# Fitting a minibinder to an RNase H domain protein

The target is an RNase H type-1 domain-containing protein from the bacterial division WOR-3, possibly a single domain of it: MPGIRIEIDGSSRFNPGPAGIGVRIVEKDGSVIKEISRFVGIRTNNQAEYEALLCGLRQALNFAARPIIIQTDSELIYRQVKGSYKVRNEELKRLHTQTRKLLAMLPHADLRLVPRKLNQGADKLARNASARKRTGK

The starting binder is a helical protein of 68 residues: SPPDDALEILREEIEEAARRGDEEEIRWLFNAAVNVAARARPTPRRRRLFEEVGRAFREGLEEVRAAQ

Here is the predicted structure of the unmutated complex.
């Protein structure tokens, strides 16, 4: 079965401040399956990164039988999810717990840390969303 | 249990998508819940959780379409 790549990024202006998330779901051949650019309210950078990851994982449940690479450029998110950093912040603990629950349903998913330059598509989606400040959300 | 946890998360996210008016996302998330339920062993609790997801789906679509 061909693999899927899910790129995620969160962006908060002023940290904390207006925040957006970006998610790109891409076939192995580079074809874009789906993109999400969503305002998520007032968040810190780390909260926005977790929100982006959770969004990507919820999307991934439609591909649970396929190999999935989920990529982030956040070292903190990567190390907390991989278990090498303890999560002490209460707000991040809740997000981390939800992350673990969703990963348990995705046996073929792997979270990877990538340089920011390889995550620019998701970054643009997140930054654009943080600028929109949607009121109806 | 992971399937039960996933169904609870998906129900909440369908409700949030409905509040945003995002019909496409409501449908995507419901399909994810169908996949979770189909891959998991059925239990009475899991059946009730999936029924709750179904209710959120139908009510969410009504909410979005009523606002159009």
């Amino acid at each position: 079965m061909p693999g899927i790549r899910i790129e995620i990024d969160g962006s908060s202006r002023f940290n904390p401040g207006p925040a957006g998330i970006g998610v790109r779901i891409v076939e192995k051949d580079g074809s874009v399956i789906k993109e999400i650019s969503r305002f998520v309210g007032i968040r810190t950078n780390n909260q926005a990164e977790y929100e982006a990851l959770l969004c990507g994982l919820r999307q991934a449940l439609n591909f649970a039988a396929r190999p999935i690479i989920i990529q982030t450029d956040s070292e903190l998110i990567y190390r907390q999810v991989k278990g090498s950093y303890k999560v002490r912040n209460e707000e991040l603990k809740r997000l981390h717990t939800q992350t673990r629950k969703l990963l348990a349903m995705l046996p073929h998913a792997d979270l990877r840390l990538v340089p920011r330059k390889l995550n620019q598509g998701a970054d643009k989606l997140a930054r654009n969303a943080s600028a929109r400040k949607r009121t109806g959300k | 249990s992971p399937p039960d946890d996933a169904l609870e998360i998906l129900r909440e996210e369908i409700e949030e998508a409905a509040r945003r008016g995002d019909e496409e996302e409501i449908r995507w998330l419901f399909n994810a819940a169908v996949n979770v339920a189909a891959r998991a062993r059925p239990t009475p609790r899991r059946r009730r959780l999936f029924e709750e997801v179904g209710r959120a789906f139908r009510e969410g679509l009504e909410e979005v379409r009523a606002a159009q």

The site on the target combines a hydrophobic patch (L61, L102, A104, M105), polar Q59 and N62 beside F63, and the basic residues K34, R38, R58 and K101. The binder covers it with helices 1 and 2.

Nothing here has been made or assayed, so every structure and every effect on binding is a computed prediction. Each mutant is compared with the parent, the best design up to that point. Edits always refer to binder residues.

## Helix 1 and the rim of the site

Binder D5, early in helix 1, rests against target K101. Does D5E improve binding to the target?

Prediction: No, it makes binding much worse. E5 keeps the charge and still lies against K101, while binder R20 picks up a contact with target T135. These contacts do not explain so large a drop.

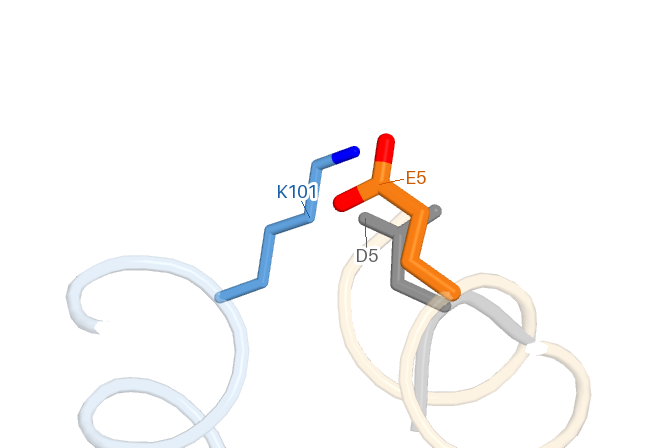
D5E beside target K101, with the old side chain in gray, the new one in orange and target residues in blue. Only one of the repeated predictions is pictured each time, with dashes for its possible hydrogen bonds; the description keeps to bonds found in a majority of the models.

Next to D5, binder A6 grazes target M105, and binder L10 lies on target L61. Does D5Y+A6G+L10D make the association less stable?

Prediction: Yes, far less stable, and no reliable binding geometry emerges. Glycine tends to loosen a helix, and aspartate would put a charge against a leucine. Either could matter, as could the tyrosine.

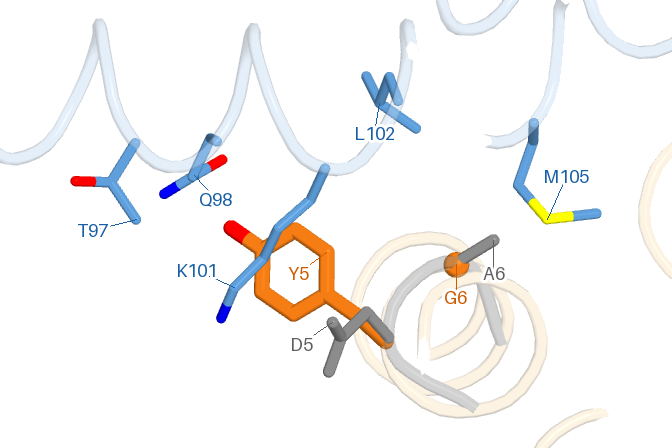
D5Y and A6G laid onto the parent's pose, with target T97, Q98, K101, L102 and M105.

Binder P3 touches target M105. Binder R20 lies along target R38 and K137, despite their like charge, and binder N31 hydrogen-bonds to target N62. Assess whether P3W+R20S+N31Q damages binding.

Prediction: It does; binding suffers badly, and the mutant cannot be placed with confidence. The edits add bulk, shorten a long side chain and move an amide, so no single cause can be picked out.

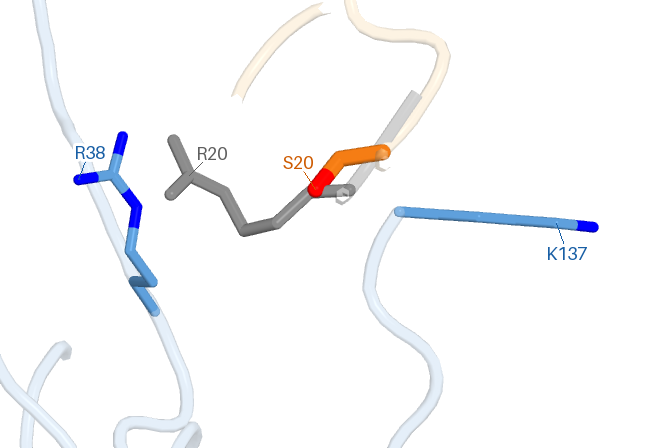
R20S with target R38 and K137.

## The middle of the interface and its charged flank

In helix 2, binder W28 lies against target K34, Q59, N62 and F63, with a hydrogen bond to Q59 and a backbone hydrogen bond involving N62. Binder N31 and A32 also bond to N62, and A32 touches target L61. Is W28Y+N31H+A32I likely to strengthen binding?

Prediction: No, it probably weakens it greatly. The complex has no dependable arrangement. Every edit reshapes the surface around N62, which suggests that a close fit is needed there.

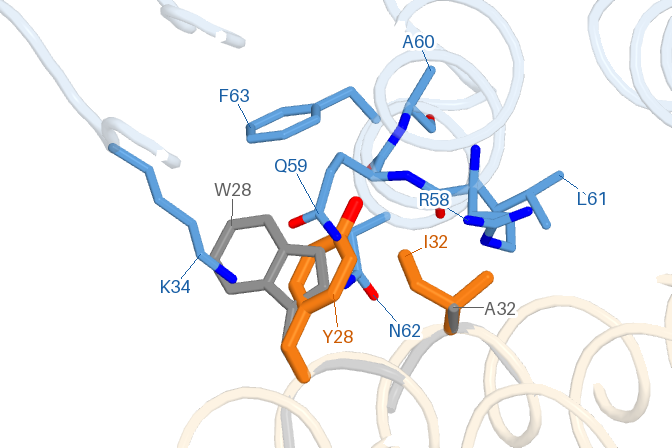
W28Y and A32I overlaid on the parent's pose, with target K34, R58, Q59, A60, L61, N62 and F63.

Binder I9 nestles among target R58, K101 and L102. Does I9Y improve binding?

Prediction: No, binding is much worse, and the binder's position becomes uncertain. Isoleucine suits a space lined by leucine and the hydrocarbon stems of basic side chains. A long, rigid ring with a polar tip probably does not fit it.

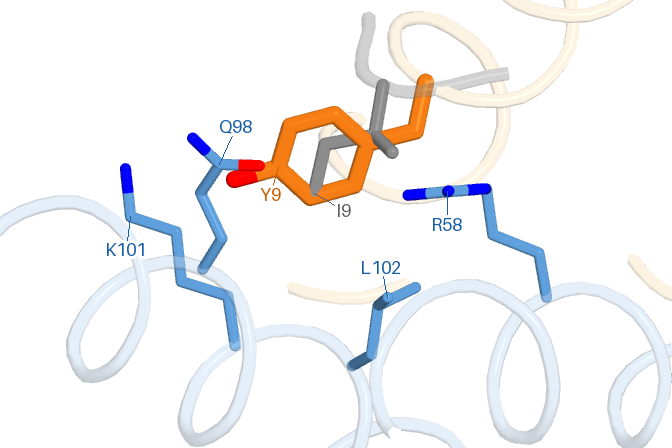
I9Y among target R58, Q98, K101 and L102.

Binder R20 touches target K137 and brings its positive charge close to target R38. Does R20H make the association less stable?

Prediction: Yes, it becomes less stable. H20 keeps the K137 contact but loses R38, shedding the packing along with the repulsion. Arginine's reach may be worth more here than its charge costs.

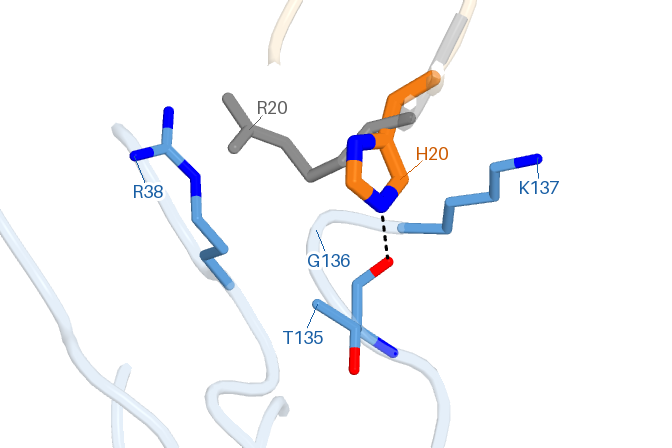
R20H near target R38, T135, G136 and K137.

Binder E13 forms a salt bridge with target R58, R20 leans on target R38, and W28 covers the target surface around N62. Assess whether E13I+R20D+W28Q damages binding.

Prediction: It does, severely, leaving no trustworthy model of the complex. Aspartate might seem a natural partner for R38, but any benefit is hidden in a mutant that also gives up a salt bridge and a large aromatic ring.

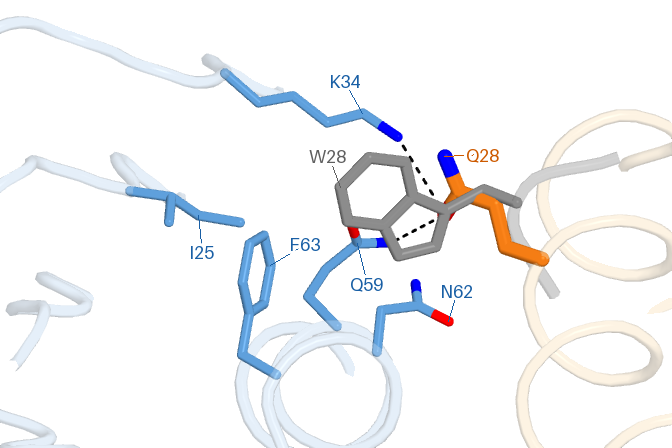
W28Q with target I25, K34, Q59, N62 and F63.

Binder P2 sits on target A104 and M105, and L10 on target L61. Binder E25 makes salt bridges to target K34 and R38 and a hydrogen bond to target Q59. Is P2A+L10F+E25D likely to strengthen binding?

Prediction: No, it probably weakens it sharply, and the docking is unresolved. Aspartate may fall short of E25's partners, though the smaller residue at 2 or the larger one at 10 could equally be responsible.

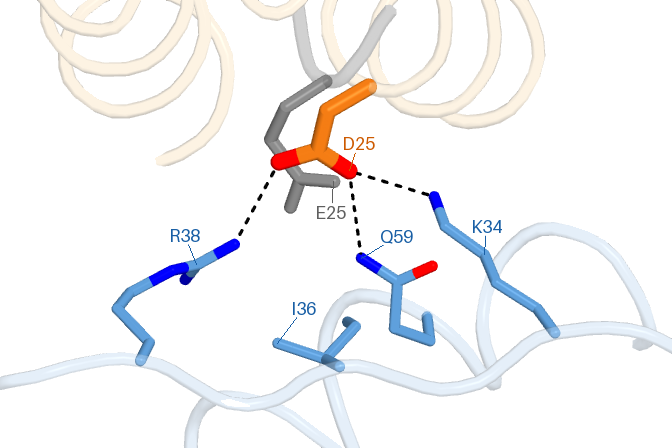
E25D with target K34, I36, R38 and Q59.

## Helix 3 and the margins of the interface

Binder V53, in helix 3, has no persistent contact with the target. Does V53A improve binding?

Prediction: Yes. A53 makes no lasting contact either, so the interface offers no explanation. Alanine favors helices more than valine does and may help the binder's own fold. This mutant becomes the parent.

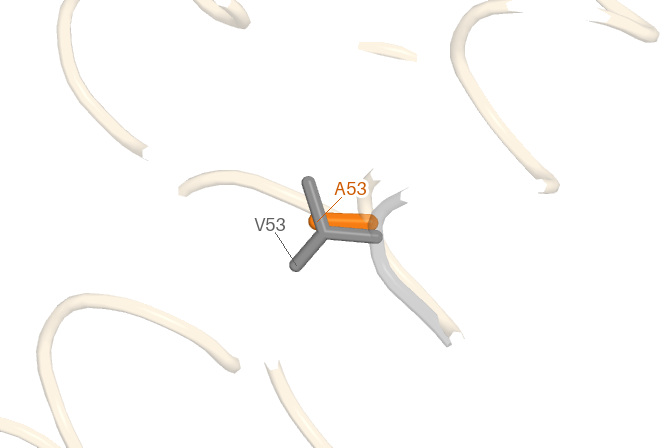
V53A, with no target residue near enough to be drawn.

Binder A17, in helix 1, also lacks a regular partner on the target. Does A17Q make the association less stable?

Prediction: No, it becomes more stable. Q17 only brushes target R38, but binder E13 gains a salt bridge to R38, and binder R20 gains a hydrogen bond to the backbone of target F39. The benefit may therefore come through better-placed neighbors. A17Q joins V53A in the parent.

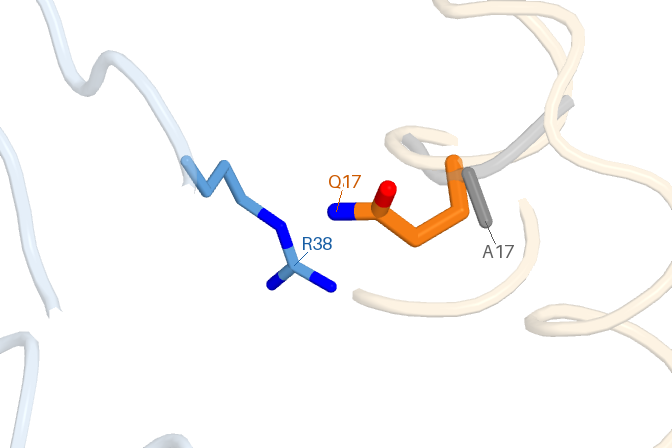
A17Q beside target R38.

In this parent, binder P3 touches target M105, I9 meets target R58, Q98, K101 and L102, and W28 still lies between target K34 and N62. Assess whether P3E+I9V+W28R damages binding.

Prediction: It does; binding suffers greatly, with no convincing placement of the binder. Valine may underfill the space at 9, and arginine would bring a positive charge near K34. Neither effect can be separated from that of P3E.

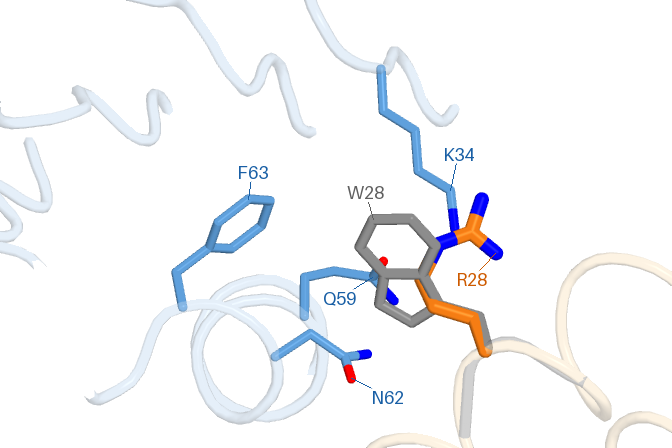
W28R laid onto the parent's pose, with target K34, Q59, N62 and F63.

In helix 2, binder L29 touches target R58, A37 has no stable target contact, and R39 just reaches target A65. Is L29M+A37K+R39M likely to strengthen binding?

Prediction: Yes, likely. M29 stays on R58, K37 finds no steady partner, and M39 settles against target A64 and M105. Binder N35 gains a hydrogen bond to the backbone of target L61. Meanwhile binder W28 lets go of target Q59, and binder N31 packs less closely on target N62. Extending the hydrophobic contact with M39 is a plausible reason for the gain, but no edit is tested alone. All three pass into the parent.

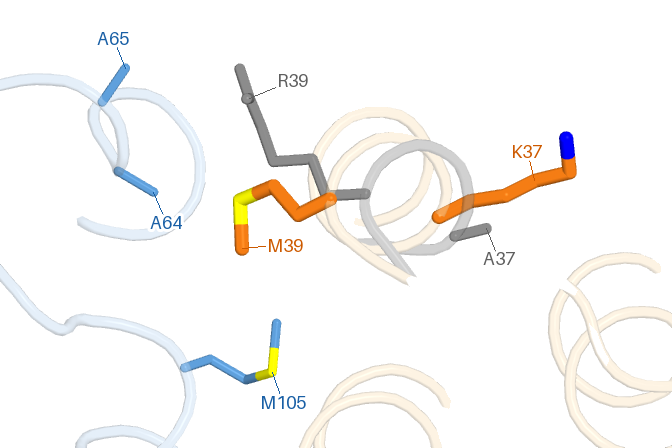
R39M and A37K, with target A64, A65 and M105.

## The N-terminus, the basic patch and helix 2

Binder P2 rests on target A104 and M105. Does P2M improve binding?

Prediction: No, it makes binding far worse. M2 touches the same residues, and binder N31 even regains its packing on target N62, so the contacts do not account for the loss. Proline's rigidity may help organize the start of helix 1.

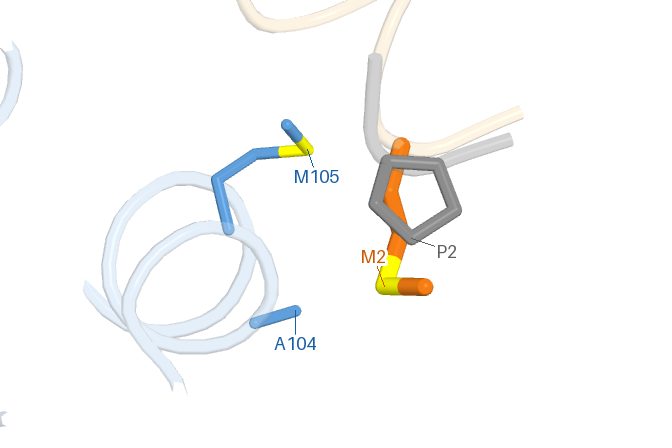
P2M against target A104 and M105.

Binder E13 now forms salt bridges with target R38 and R58. Does E13Y make the association less stable?

Prediction: Yes, it becomes less stable. Y13 hydrogen-bonds to R38 and lies against R58, but offers neither a negative charge. Binder I9 also loses R58, and binder R20 loses its bond to the backbone of target F39. A neutral ring appears to be an incomplete substitute for an acid between arginines.

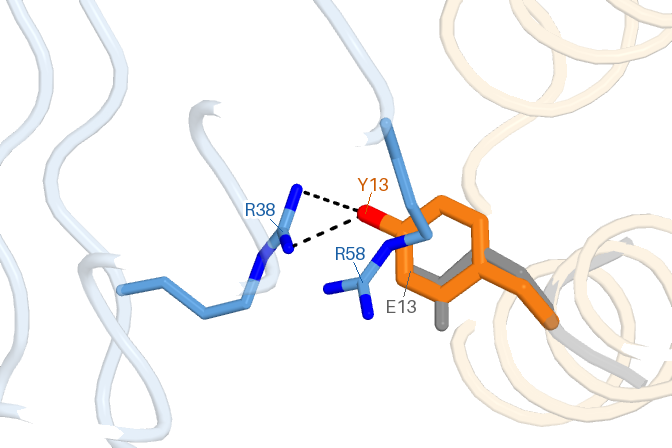
E13Y with target R38 and R58.

Binder E25 pairs with target K34 and R38 and hydrogen-bonds to target Q59. Assess whether E25R damages binding.

Prediction: It does, heavily, and no credible docked arrangement remains. Reversing the charge probably turns attraction to this basic patch into repulsion.

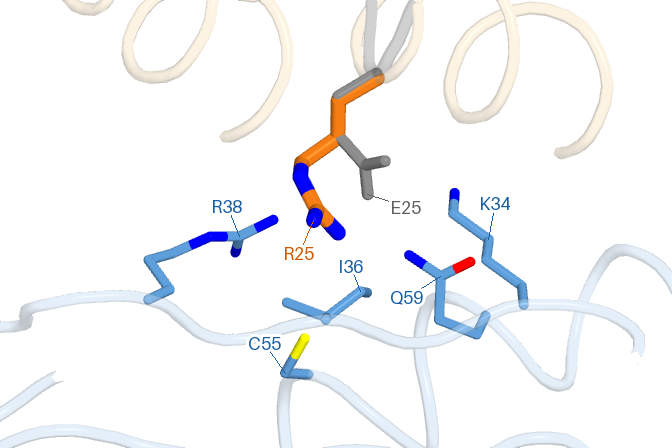
E25R overlaid on the parent's pose, with target K34, I36, R38, C55 and Q59.

Binder A32 touches target L61 and shares a backbone hydrogen bond with target N62. Is A32V likely to strengthen binding?

Prediction: No, it probably weakens it a great deal. V32 touches L61 and N62, but the backbone bond is gone. Binder W28 also loses target N62 and F63, recovering a hydrogen bond to target Q59 instead. The branched side chain seems to pry this part of the interface apart, as isoleucine may have done in the earlier combination.

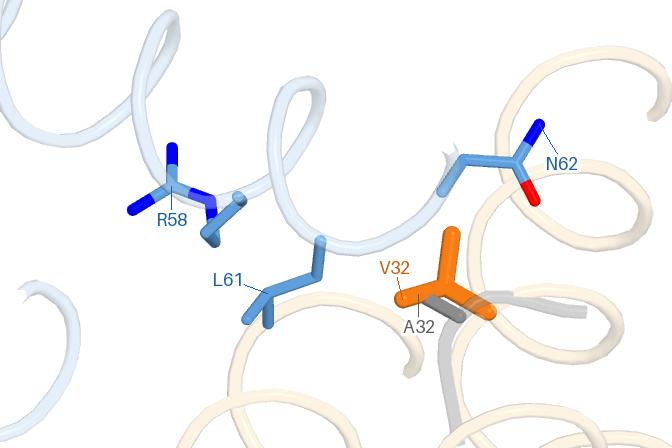
A32V with target R58, L61 and N62.

## What the target asks of a binder

The best design carries A17Q+L29M+A37K+R39M+V53A. Its interface is modelled with confidence, and it is predicted to bind far better than the starting design.

Its sequence is: SPPDDALEILREEIEEQARRGDEEEIRWMFNAAVNVKAMARPTPRRRRLFEEAGRAFREGLEEVRAAQ

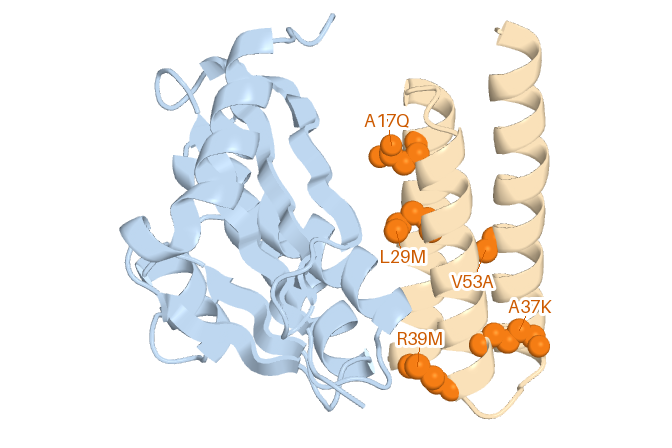
The final complex, with the target in pale blue, the binder in pale orange and the side chains that differ from the start as orange spheres.

The predictions favor acids facing the target's basic patch: binder E13 toward R38 and R58, and binder E25 toward K34 and R38. They disfavor tyrosine at 13 and, more strongly, arginine at 25. Charge is not the only consideration, since binder R20 fares better than histidine beside target R38, and D5 fares much better than glutamate beside target K101.

Around target L61, L102 and M105, the favored design has closely fitted nonpolar side chains at binder P2, P3, I9, L10, V36 and M39. Around target N62, it has the broad ring of W28, the amides of N31 and N35, and a small A32. The evidence is direct for 2, 9 and 32, where methionine, tyrosine and valine respectively are to be avoided. Positions 3, 10, 28, 31 and 39 are changed only in combinations, and 35 and 36 not at all, so their needs are less certain.

Overall, the predictions favor keeping these central contacts and making changes around them: glutamine at 17, alanine at 53 in helix 3, and M29, K37 and M39 taken together.